The target was the interaction domain of UvrB, a DNA repair protein, from Geobacillus stearothermophilus. Its site combined a helical face with neighbouring loops, mixing charged and nonpolar side chains. The binder was a nanobody, numbered here sequentially along its chain.

Target sequence: GSHMGSPEEYRELVVSLRVGMEIERNALLRRLVDIQYDRNDIDFRRGTFRVRGDVVEIFPASRDEHCIRVEFFGDEIERIREVDALTGEVLGEREHVAIFPASHFV

Starting nanobody: QVQLQESGGGLVQAGGSLRLSCAASGSSVSINSVTWYRQAPGKQREWVATMDKDGYLYYASSVEGRFTLSRDNAKNTVYLQMNSLKPEDTAVYYCNLKQGDLKYWGQGTQVTVSS

Predicted complex (target, then binder):
């Protein structure tokens, strides 16, 4: 859809995360809200994220089976893991991940 | 067509308080989420605080504990209560209001904190 007011929507559409990145947890959460993810600590599904202390889990809108677990140590991302959306099983480690918006603008 | 107006800025001495308002008017508008940014002269725009559509609050560390977001849905207005102001808080403050896929910006309100 069209935007009223802001010319910079495209440049803010992807949240790129990497291990060792300095970012405050709250800044990450704000960026997820900006790309239309909803916080839902109870009903975790595509297009949502949940927060458990220093751990933020993101269910990408574009995938059914895998979610991303981001683990903070202070203001630094310490780990990024891929986990099974149903079981919570760790499927692998990631150095980098790109989180795409919960809804399309392209 | 939604019009968005920030207000409540002004000149205040360090340690003082101000309350900014971000009011939406026009067609029937429900505030879903709101973000405050600020921009000091010669600096890049800086994120300050966000209220999401479910009422969760997120603050930048530079303001956490001093600034508080609140909402009055009957007035379609979000407030940023700024306490214990510092000269470093001097900036133009902008609100960005989201309704579904639509985003609205105000023209900003100046906050000046003197030492």
């Amino acid at each position: 859809g069209s935007h009223m007011g802001s010319p910079e929507e495209y440049r803010e559409l992807v949240v790129s995360l990497r291990v060792g990145m300095e970012i405050e947890r709250n800044a990450l959460l704000r960026r997820l809200v900006d790309i239309q993810y909803d916080r839902n600590d109870i009903d975790f599904r595509r297009g949502t994220f949940r927060v458990r202390g220093d751990v933020v889990e993101i269910f990408p809108a574009s995938r059914d089976e895998h979610c991303i677990r981001v683990e903070f140590f202070g203001d630094e991302i310490e780990r990024i893991r891929e986990v099974d959306a149903l079981t919570g099983e760790v499927l692998g480690e990631r150095e980098h991940v790109a989180i795409f918006p919960a809804s399309h603008f392209v | 067509q939604v019009q968005l107006q920030e207000s409540g800025g002004g000149l205040v001495q360090a340690g003082g308080s101000l309350r900014l308002s971000c009011a939406a008017s026009g067609s029937s508008v429900s505030i879903n989420s709101v973000t405050w940014y600020r921009q000091a002269p010669g600096k890049q725009r800086e994120w300050v605080a966000t209220m999401d559509k479910d009422g969760y609050l997120y603050y930048a560390s530079s303001v956490e504990g001093r600034f508080t977001l609140s909402r009055d849905n009957a007035k379609n207005t979000v407030y940023l209560q700024m306490n214990s102001l510092k000269p470093e808080d001097t900036a133009v403050y902008y609100c960005n209001l989201k309704q579904g896929d639509l985003k609205y910006w105000g023209q900003g309100t100046q906050v000046t904190v003197s030492s």

All structures and binding outcomes were computed rather than measured. At the start, the binder's Trp47, Thr50, Asp52 and Tyr58 lay against the target helix between Asn26 and Val33. In the CDR2 loop, Lys53 paired with target Asp38, and in CDR3, Lys98 paired with target Asp34. Each variant was made from, and compared with, the best design so far, called the parent.

## Variant 1: position 56

With Tyr56 changed to Glu, the binder's hold on the target was predicted to loosen greatly. The CDR2 tyrosine had rested against target Arg39. Although glutamate could in principle pair with arginine, no reliable complex emerged, suggesting that a ring suited this spot better than an opposite charge. The parent was kept.

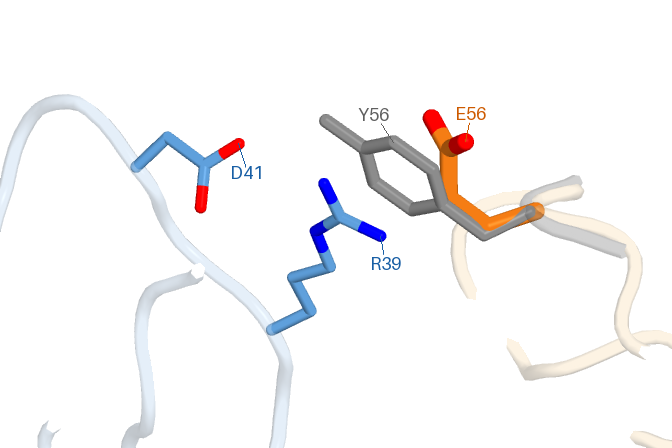
Tyr56 to Glu is overlaid on the parent's pose, with the old side chain gray, the new one orange, and target Arg39 and Asp41 blue. Here and below, any dashes link polar atoms that lie close in one sampled model; the description keeps to bonds found in a majority of the models.

## Variant 2: positions 50 and 53

Put simply, Thr50 to Trp with Lys53 to His made the modelled binder stick far less tightly. Thr50 had touched target Arg30, and Lys53 had formed a salt bridge with target Asp38. The variant could not be placed with confidence and was dropped. Crowding by tryptophan, loss of the positive charge, or both may have been responsible.

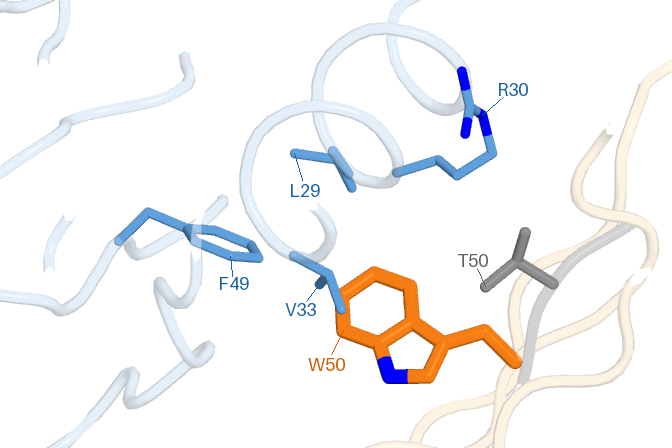
Thr50 to Trp is shown with target Leu29, Arg30, Val33 and Phe49.

## Variant 3: position 100

As a result of Gly100 to Arg, predicted affinity decreased. The CDR3 glycine had only grazed target Gln36. Arginine made a backbone hydrogen bond there, but the binder's Asp101 lost its own bond to Gln36, and its Asp54 came near the like charge of target Asp38. These costs perhaps outweighed the gain, and glycine stayed.

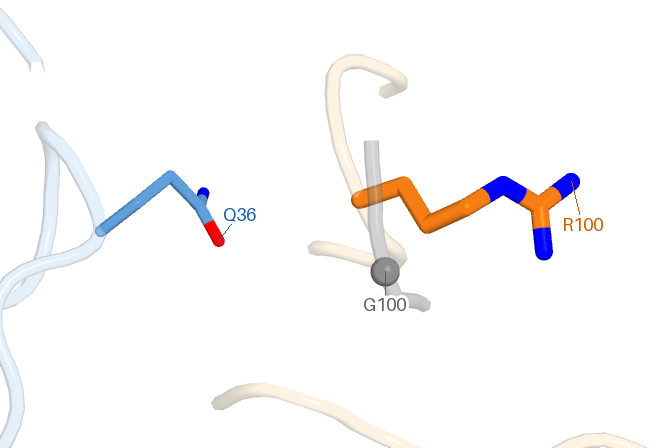
Gly100 to Arg is shown beside target Gln36.

## Variant 4: positions 101 and 103

When Asp101 to Asn and Lys103 to Gly were applied, binding was predicted to strengthen. Asp101 had bonded to target Gln36 and leaned on Phe105, whereas asparagine merely brushed Gln36. Lys103 had scarcely reached target Glu9, and glycine made no lasting contact. These thinner contacts did not explain the gain, though the binder also shifted on the target. Both substitutions were carried forward.

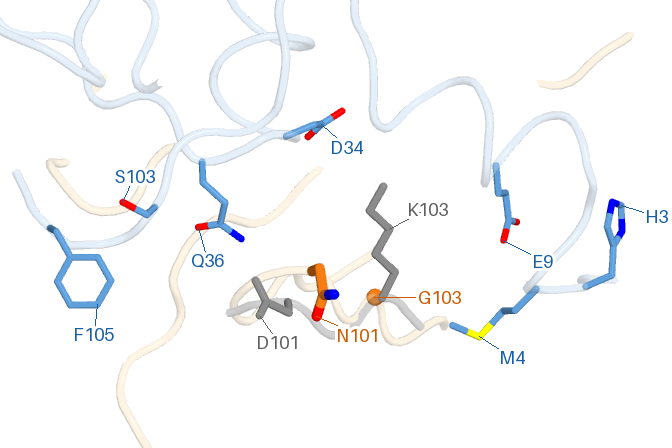
Asp101 to Asn and Lys103 to Gly appear with target His3, Met4, Glu9, Gln36 and Phe105.

## Variant 5: positions 50 and 53

By the model's reckoning, Thr50 to Trp and Lys53 to His, now on the new parent, gave a much weaker binder. The lysine that paired with target Asp38 was again removed, and again no dependable complex formed. The altered CDR3 had not rescued this pair, which was discarded.

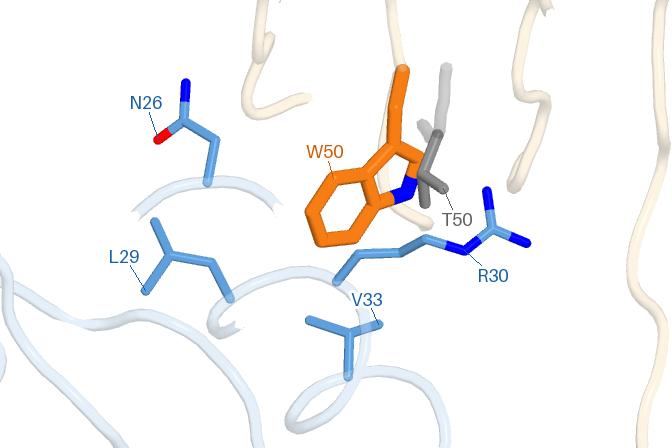
Thr50 to Trp is shown with target Asn26, Leu29, Arg30 and Val33.

## Variant 6: positions 56 and 101

After Tyr56 to Glu and Asn101 to Asp, the binder showed a large loss in computed affinity. Tyr56 had lain on target Arg39 and Asn101 had skimmed Gln36, but the variant had no trustworthy placement. Glu56 was the likelier cause, having been damaging alone, although the restored aspartate may have contributed. Neither was kept.

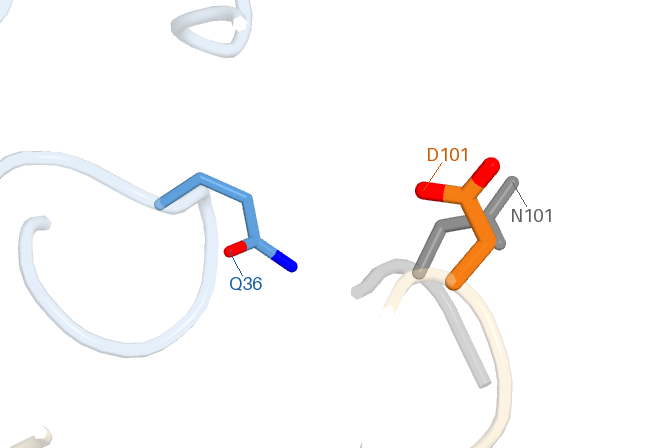
Asn101 to Asp is overlaid on the parent's pose beside target Gln36.

## Variant 7: positions 56 and 101

With Tyr56 to His and Asn101 to Ile present, the binder's hold was predicted to tighten. Histidine kept a ring against target Arg39. Where asparagine had hardly met the target, isoleucine nestled against Leu13, Ile35, Gln36, Pro101, Ser103 and His104. The binder shifted, bringing its Leu102 onto target Met4 and its Trp105 onto His3, with a hydrogen bond from Trp105 to Glu9. Covering a partly nonpolar patch plausibly helped, but the two substitutions were not tested apart. This variant became the parent.

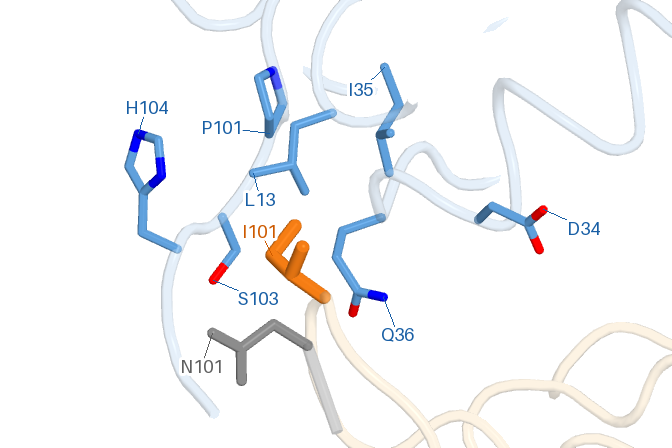
Asn101 to Ile is shown among target Leu13, Ile35, Gln36, Pro101, Ser103 and His104.

## Variant 8: positions 100 and 102

In short, Gly100 to Ser with Leu102 to Tyr left the modelled binder sticking about as before. Serine preserved glycine's backbone hydrogen bond to target Gln36. Leucine had lain against target Met4 and Tyr10, while tyrosine only brushed Leu13, and packing on target His3 and His104 was lost elsewhere. The contacts did not explain why this cost so little. The parent was retained.

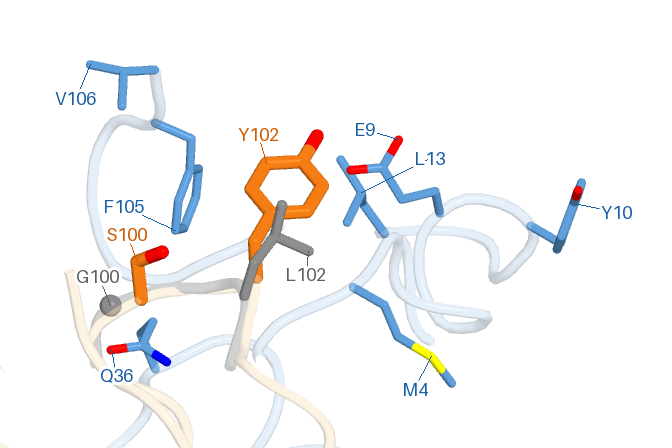
Leu102 to Tyr and Gly100 to Ser appear with target Met4, Tyr10, Leu13, Gln36 and Phe105.

## Variant 9: positions 58 and 100

As a result of Tyr58 to Gly and Gly100 to Trp, predicted affinity fell sharply. The first removed a ring that covered target Leu29 and Val33, and the second added bulk where the backbone bonded to Gln36. Either could explain the lack of a credible complex, and both were dropped.

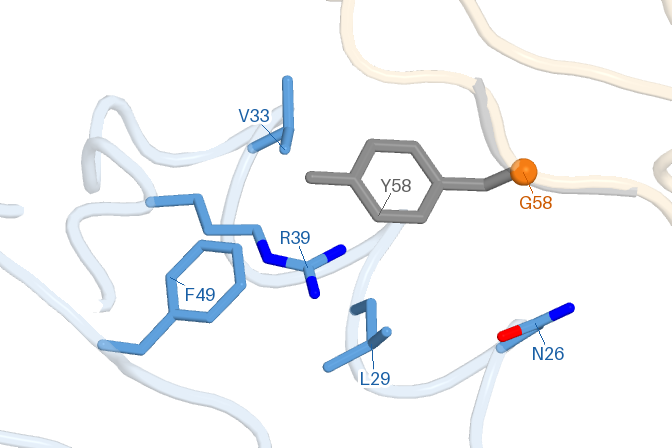
Tyr58 to Gly is overlaid on the parent's pose near target Asn26, Leu29, Val33, Arg39 and Phe49.

## Variant 10: position 101

When Ile101 to Val was applied, the computed interaction strengthened. Valine, one carbon smaller, still met the target's nonpolar Leu13, Ile35 and Pro101 but no longer packed against Gln36, Ser103 or His104. The binder's Thr50 left target Arg30, while its Arg45 and Lys98 gained salt bridges to Glu8 and Glu9, respectively, and its Asn96 gained a hydrogen bond to Glu9. The smaller side chain may have let the binder settle toward these acidic residues. Valine was carried forward.

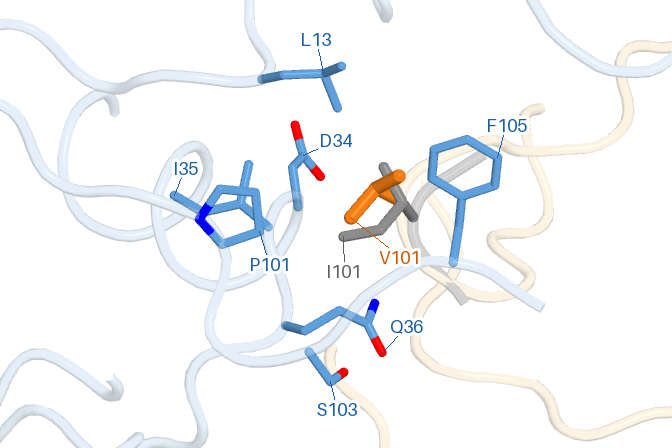
Ile101 to Val is shown among target Leu13, Ile35, Gln36, Pro101 and Ser103.

## Variant 11: position 35

By the model's reckoning, the Thr35 to Lys variant was a far weaker binder than the parent. This CDR1 threonine had made only glancing contact with target Asp34. Lysine offered a complementary charge, yet no convincing complex resulted, perhaps because it lacked room or was repelled by target Arg30. Threonine stayed.

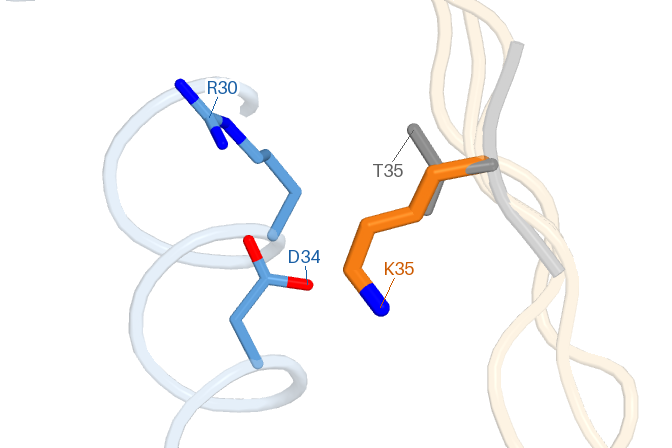
Thr35 to Lys is overlaid on the parent's pose beside target Arg30 and Asp34.

## Variant 12: positions 32 and 56

After Asn32 to His and His56 to Gln, the binder showed a large predicted loss in affinity. Position 32 gave up its faint contact with target Val33 and Gln36, and glutamine scarcely reached Arg39, where histidine had packed. The binder moved, gaining a hydrogen bond to target Asp34 but losing links to Glu8 and Glu9. This fitted a preference for a ring at position 56 without isolating it. The parent was kept.

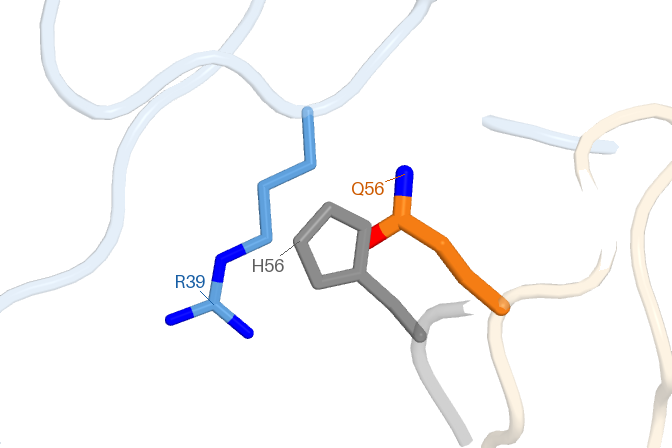
His56 to Gln is shown beside target Arg39.

## Variant 13: position 53

With Lys53 changed to Arg, the binder's grip was expected to stay about the same. Arginine preserved the salt bridge to target Asp38, suggesting that either positive side chain could serve. The binder's Asp54 drew near Asp38 and its Arg45 lost target Glu8, with no evident net cost. Lysine was retained.

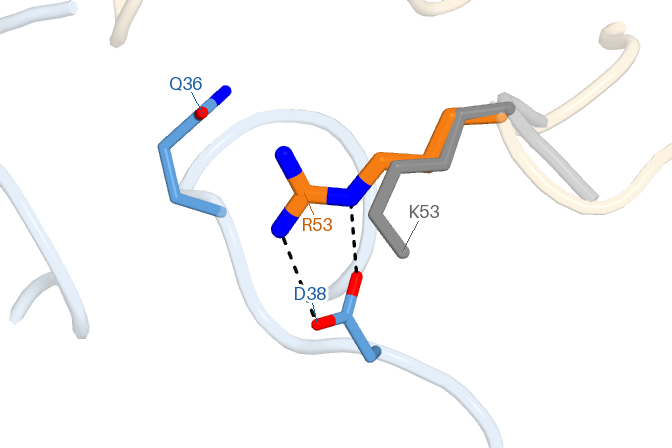
Lys53 to Arg is shown with target Gln36 and Asp38.

## Variant 14: positions 100 and 104

Put simply, Gly100 to Phe with Tyr104 to Trp made the binder stick far less tightly in the prediction. Phenylalanine lay against target Gln36 and Phe105, where glycine had offered a backbone bond to Gln36. Tryptophan gave up tyrosine's packing on target Met4 and only skimmed Ser2 and His3. Bonds to target Ser2, Glu8 and Glu9 also vanished, and the new aromatic contact apparently could not compensate. Neither substitution was kept.

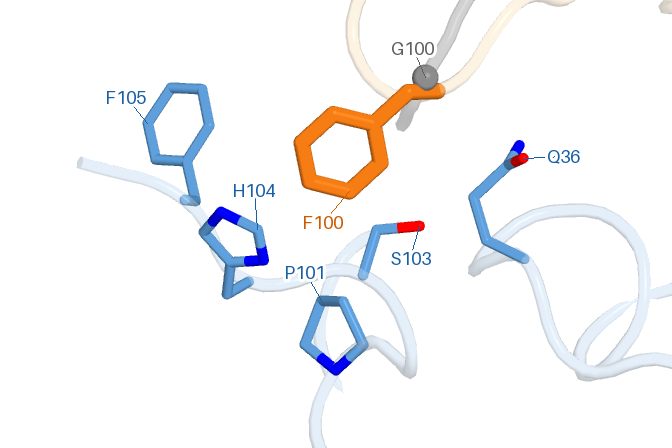
Gly100 to Phe is shown with target Gln36, Pro101, Ser103, His104 and Phe105.

## Variant 15: positions 33 and 59

As a result of Ser33 to Asp and Tyr59 to Gln, computed affinity dropped steeply. Aspartate made fuller contact with target Val33 than serine had, and position 59 kept its backbone bond to Asn26. However, the binder shifted, and its Asn96 and Lys98 lost their links to target Glu9. Repulsion between the new aspartate and target Asp34 was one possible cause. The variant was set aside.

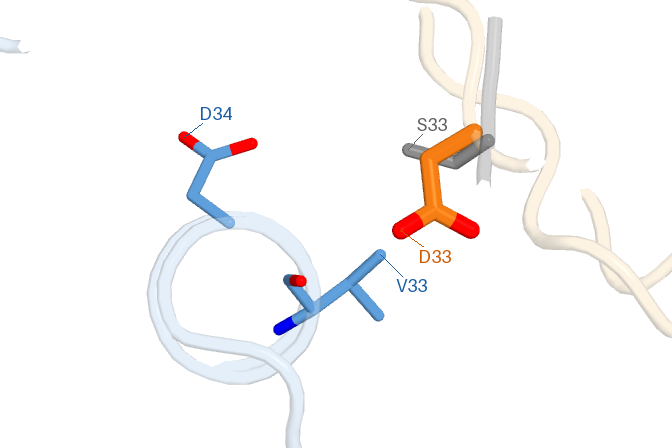
Ser33 to Asp is shown beside target Val33 and Asp34.

## Variant 16: position 103

When Gly103 to Asn was applied, binding was predicted to weaken. Glycine had made backbone hydrogen bonds with target Gly5 and Glu9, whereas asparagine only grazed Ser2 and His3. Framework bonds to target Ser2, Glu8 and Arg30 were also lost. A side chain probably hindered the close approach of the two backbones, and glycine stayed.

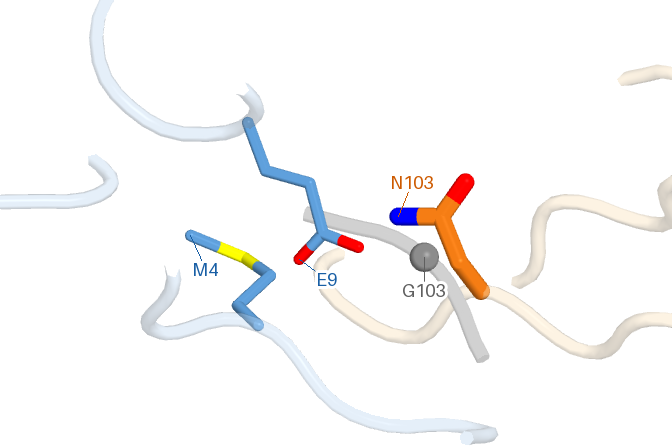
Gly103 to Asn is shown with target Met4 and Glu9.

## Variant 17: positions 101 and 102

In the model's estimate, Val101 to Met with Leu102 to Arg gave a weaker binder than the parent. Methionine kept target Ile35 and reached Gln36 but lost Leu13 and Pro101. Leucine had fitted against target Met4, Gly5, Tyr10 and Phe105, while arginine found no stable partner. Reduced nonpolar packing at either position could account for the result, and the pair was dropped.

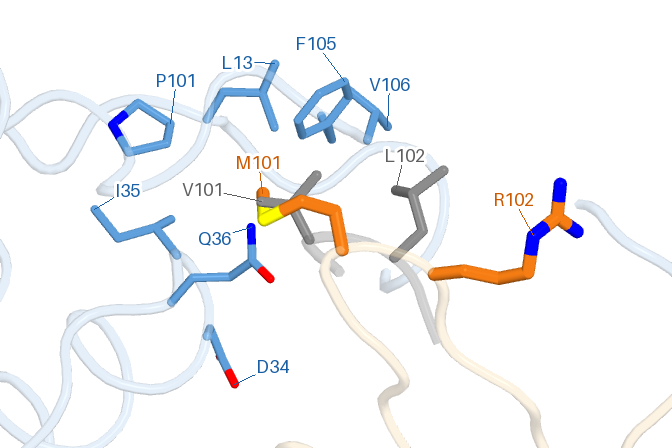
Val101 to Met and Leu102 to Arg appear with target Leu13, Ile35, Gln36, Pro101 and Phe105.

## Variant 18: position 53

After Lys53 to Phe, the binder showed a large loss in predicted affinity. An uncharged ring could not replace the salt bridge to target Asp38, and no reliable complex was found. Since arginine had been tolerated and both variants with histidine here had fared badly, positive charge appeared important. The parent was kept.

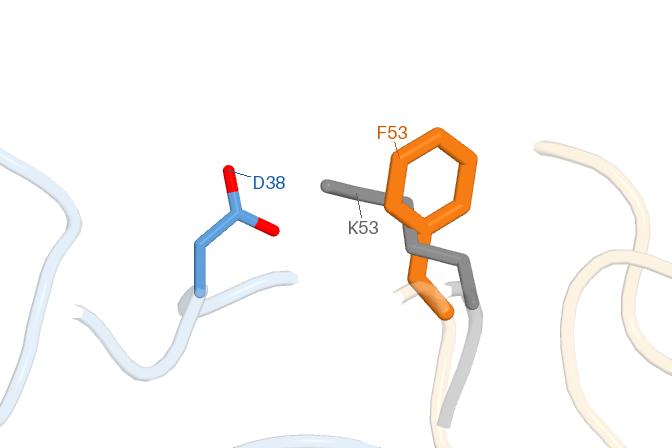
Lys53 to Phe is overlaid on the parent's pose beside target Asp38.

## The resulting design

The best design was variant 10, predicted to bind far better than the starting nanobody, with a confidently modelled interface. Relative to the start, it carried Tyr56 to His, Asp101 to Val and Lys103 to Gly.

Final sequence: QVQLQESGGGLVQAGGSLRLSCAASGSSVSINSVTWYRQAPGKQREWVATMDKDGHLYYASSVEGRFTLSRDNAKNTVYLQMNSLKPEDTAVYYCNLKQGVLGYWGQGTQVTVSS

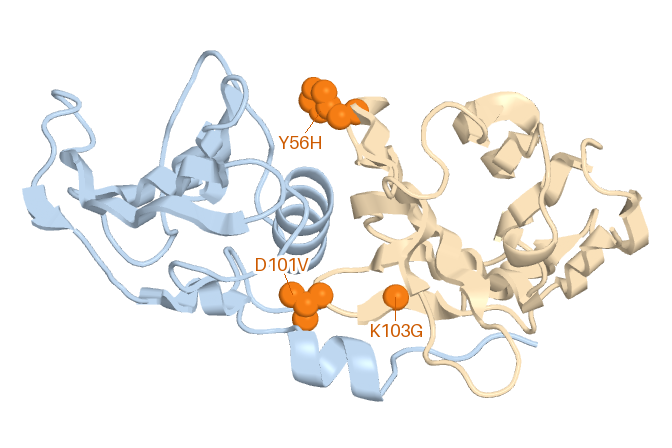
The final complex is shown with the target pale blue, the binder pale orange, and the side chains that differ from the start as orange spheres.

## What the target wanted

Along the target helix and its adjoining loop, the predictions favored a positive side chain, Lys or Arg, at binder position 53 opposite Asp38, and a ring, Tyr or His, at position 56 against Arg39. The binder's Trp47 and Tyr58 covered the helix, although Trp47 was never varied and Tyr58 was never changed alone.

In CDR3, they favored a compact, branched nonpolar residue at position 101, with valine ahead of isoleucine, against target Leu13, Ile35 and Pro101. Glycine at position 103 allowed backbone bonding, while the binder's Arg45, Asn96 and Lys98 engaged target Glu8 and Glu9. Leu102, Tyr104 and Trp105 of the binder added packing near the target's N terminus, though a variant with tyrosine at 102 was tolerated.

The predictions argued against Lys at binder position 35, Phe at 53, Glu at 56 and Asn at 103. Position 100 seemed best left small, and the evidence against Trp at 50, Asp at 33 and Arg at 102 came only from paired substitutions. Overall, they favored side chains that fitted closely and preserved the existing polar bonds over those that simply added bulk or charge.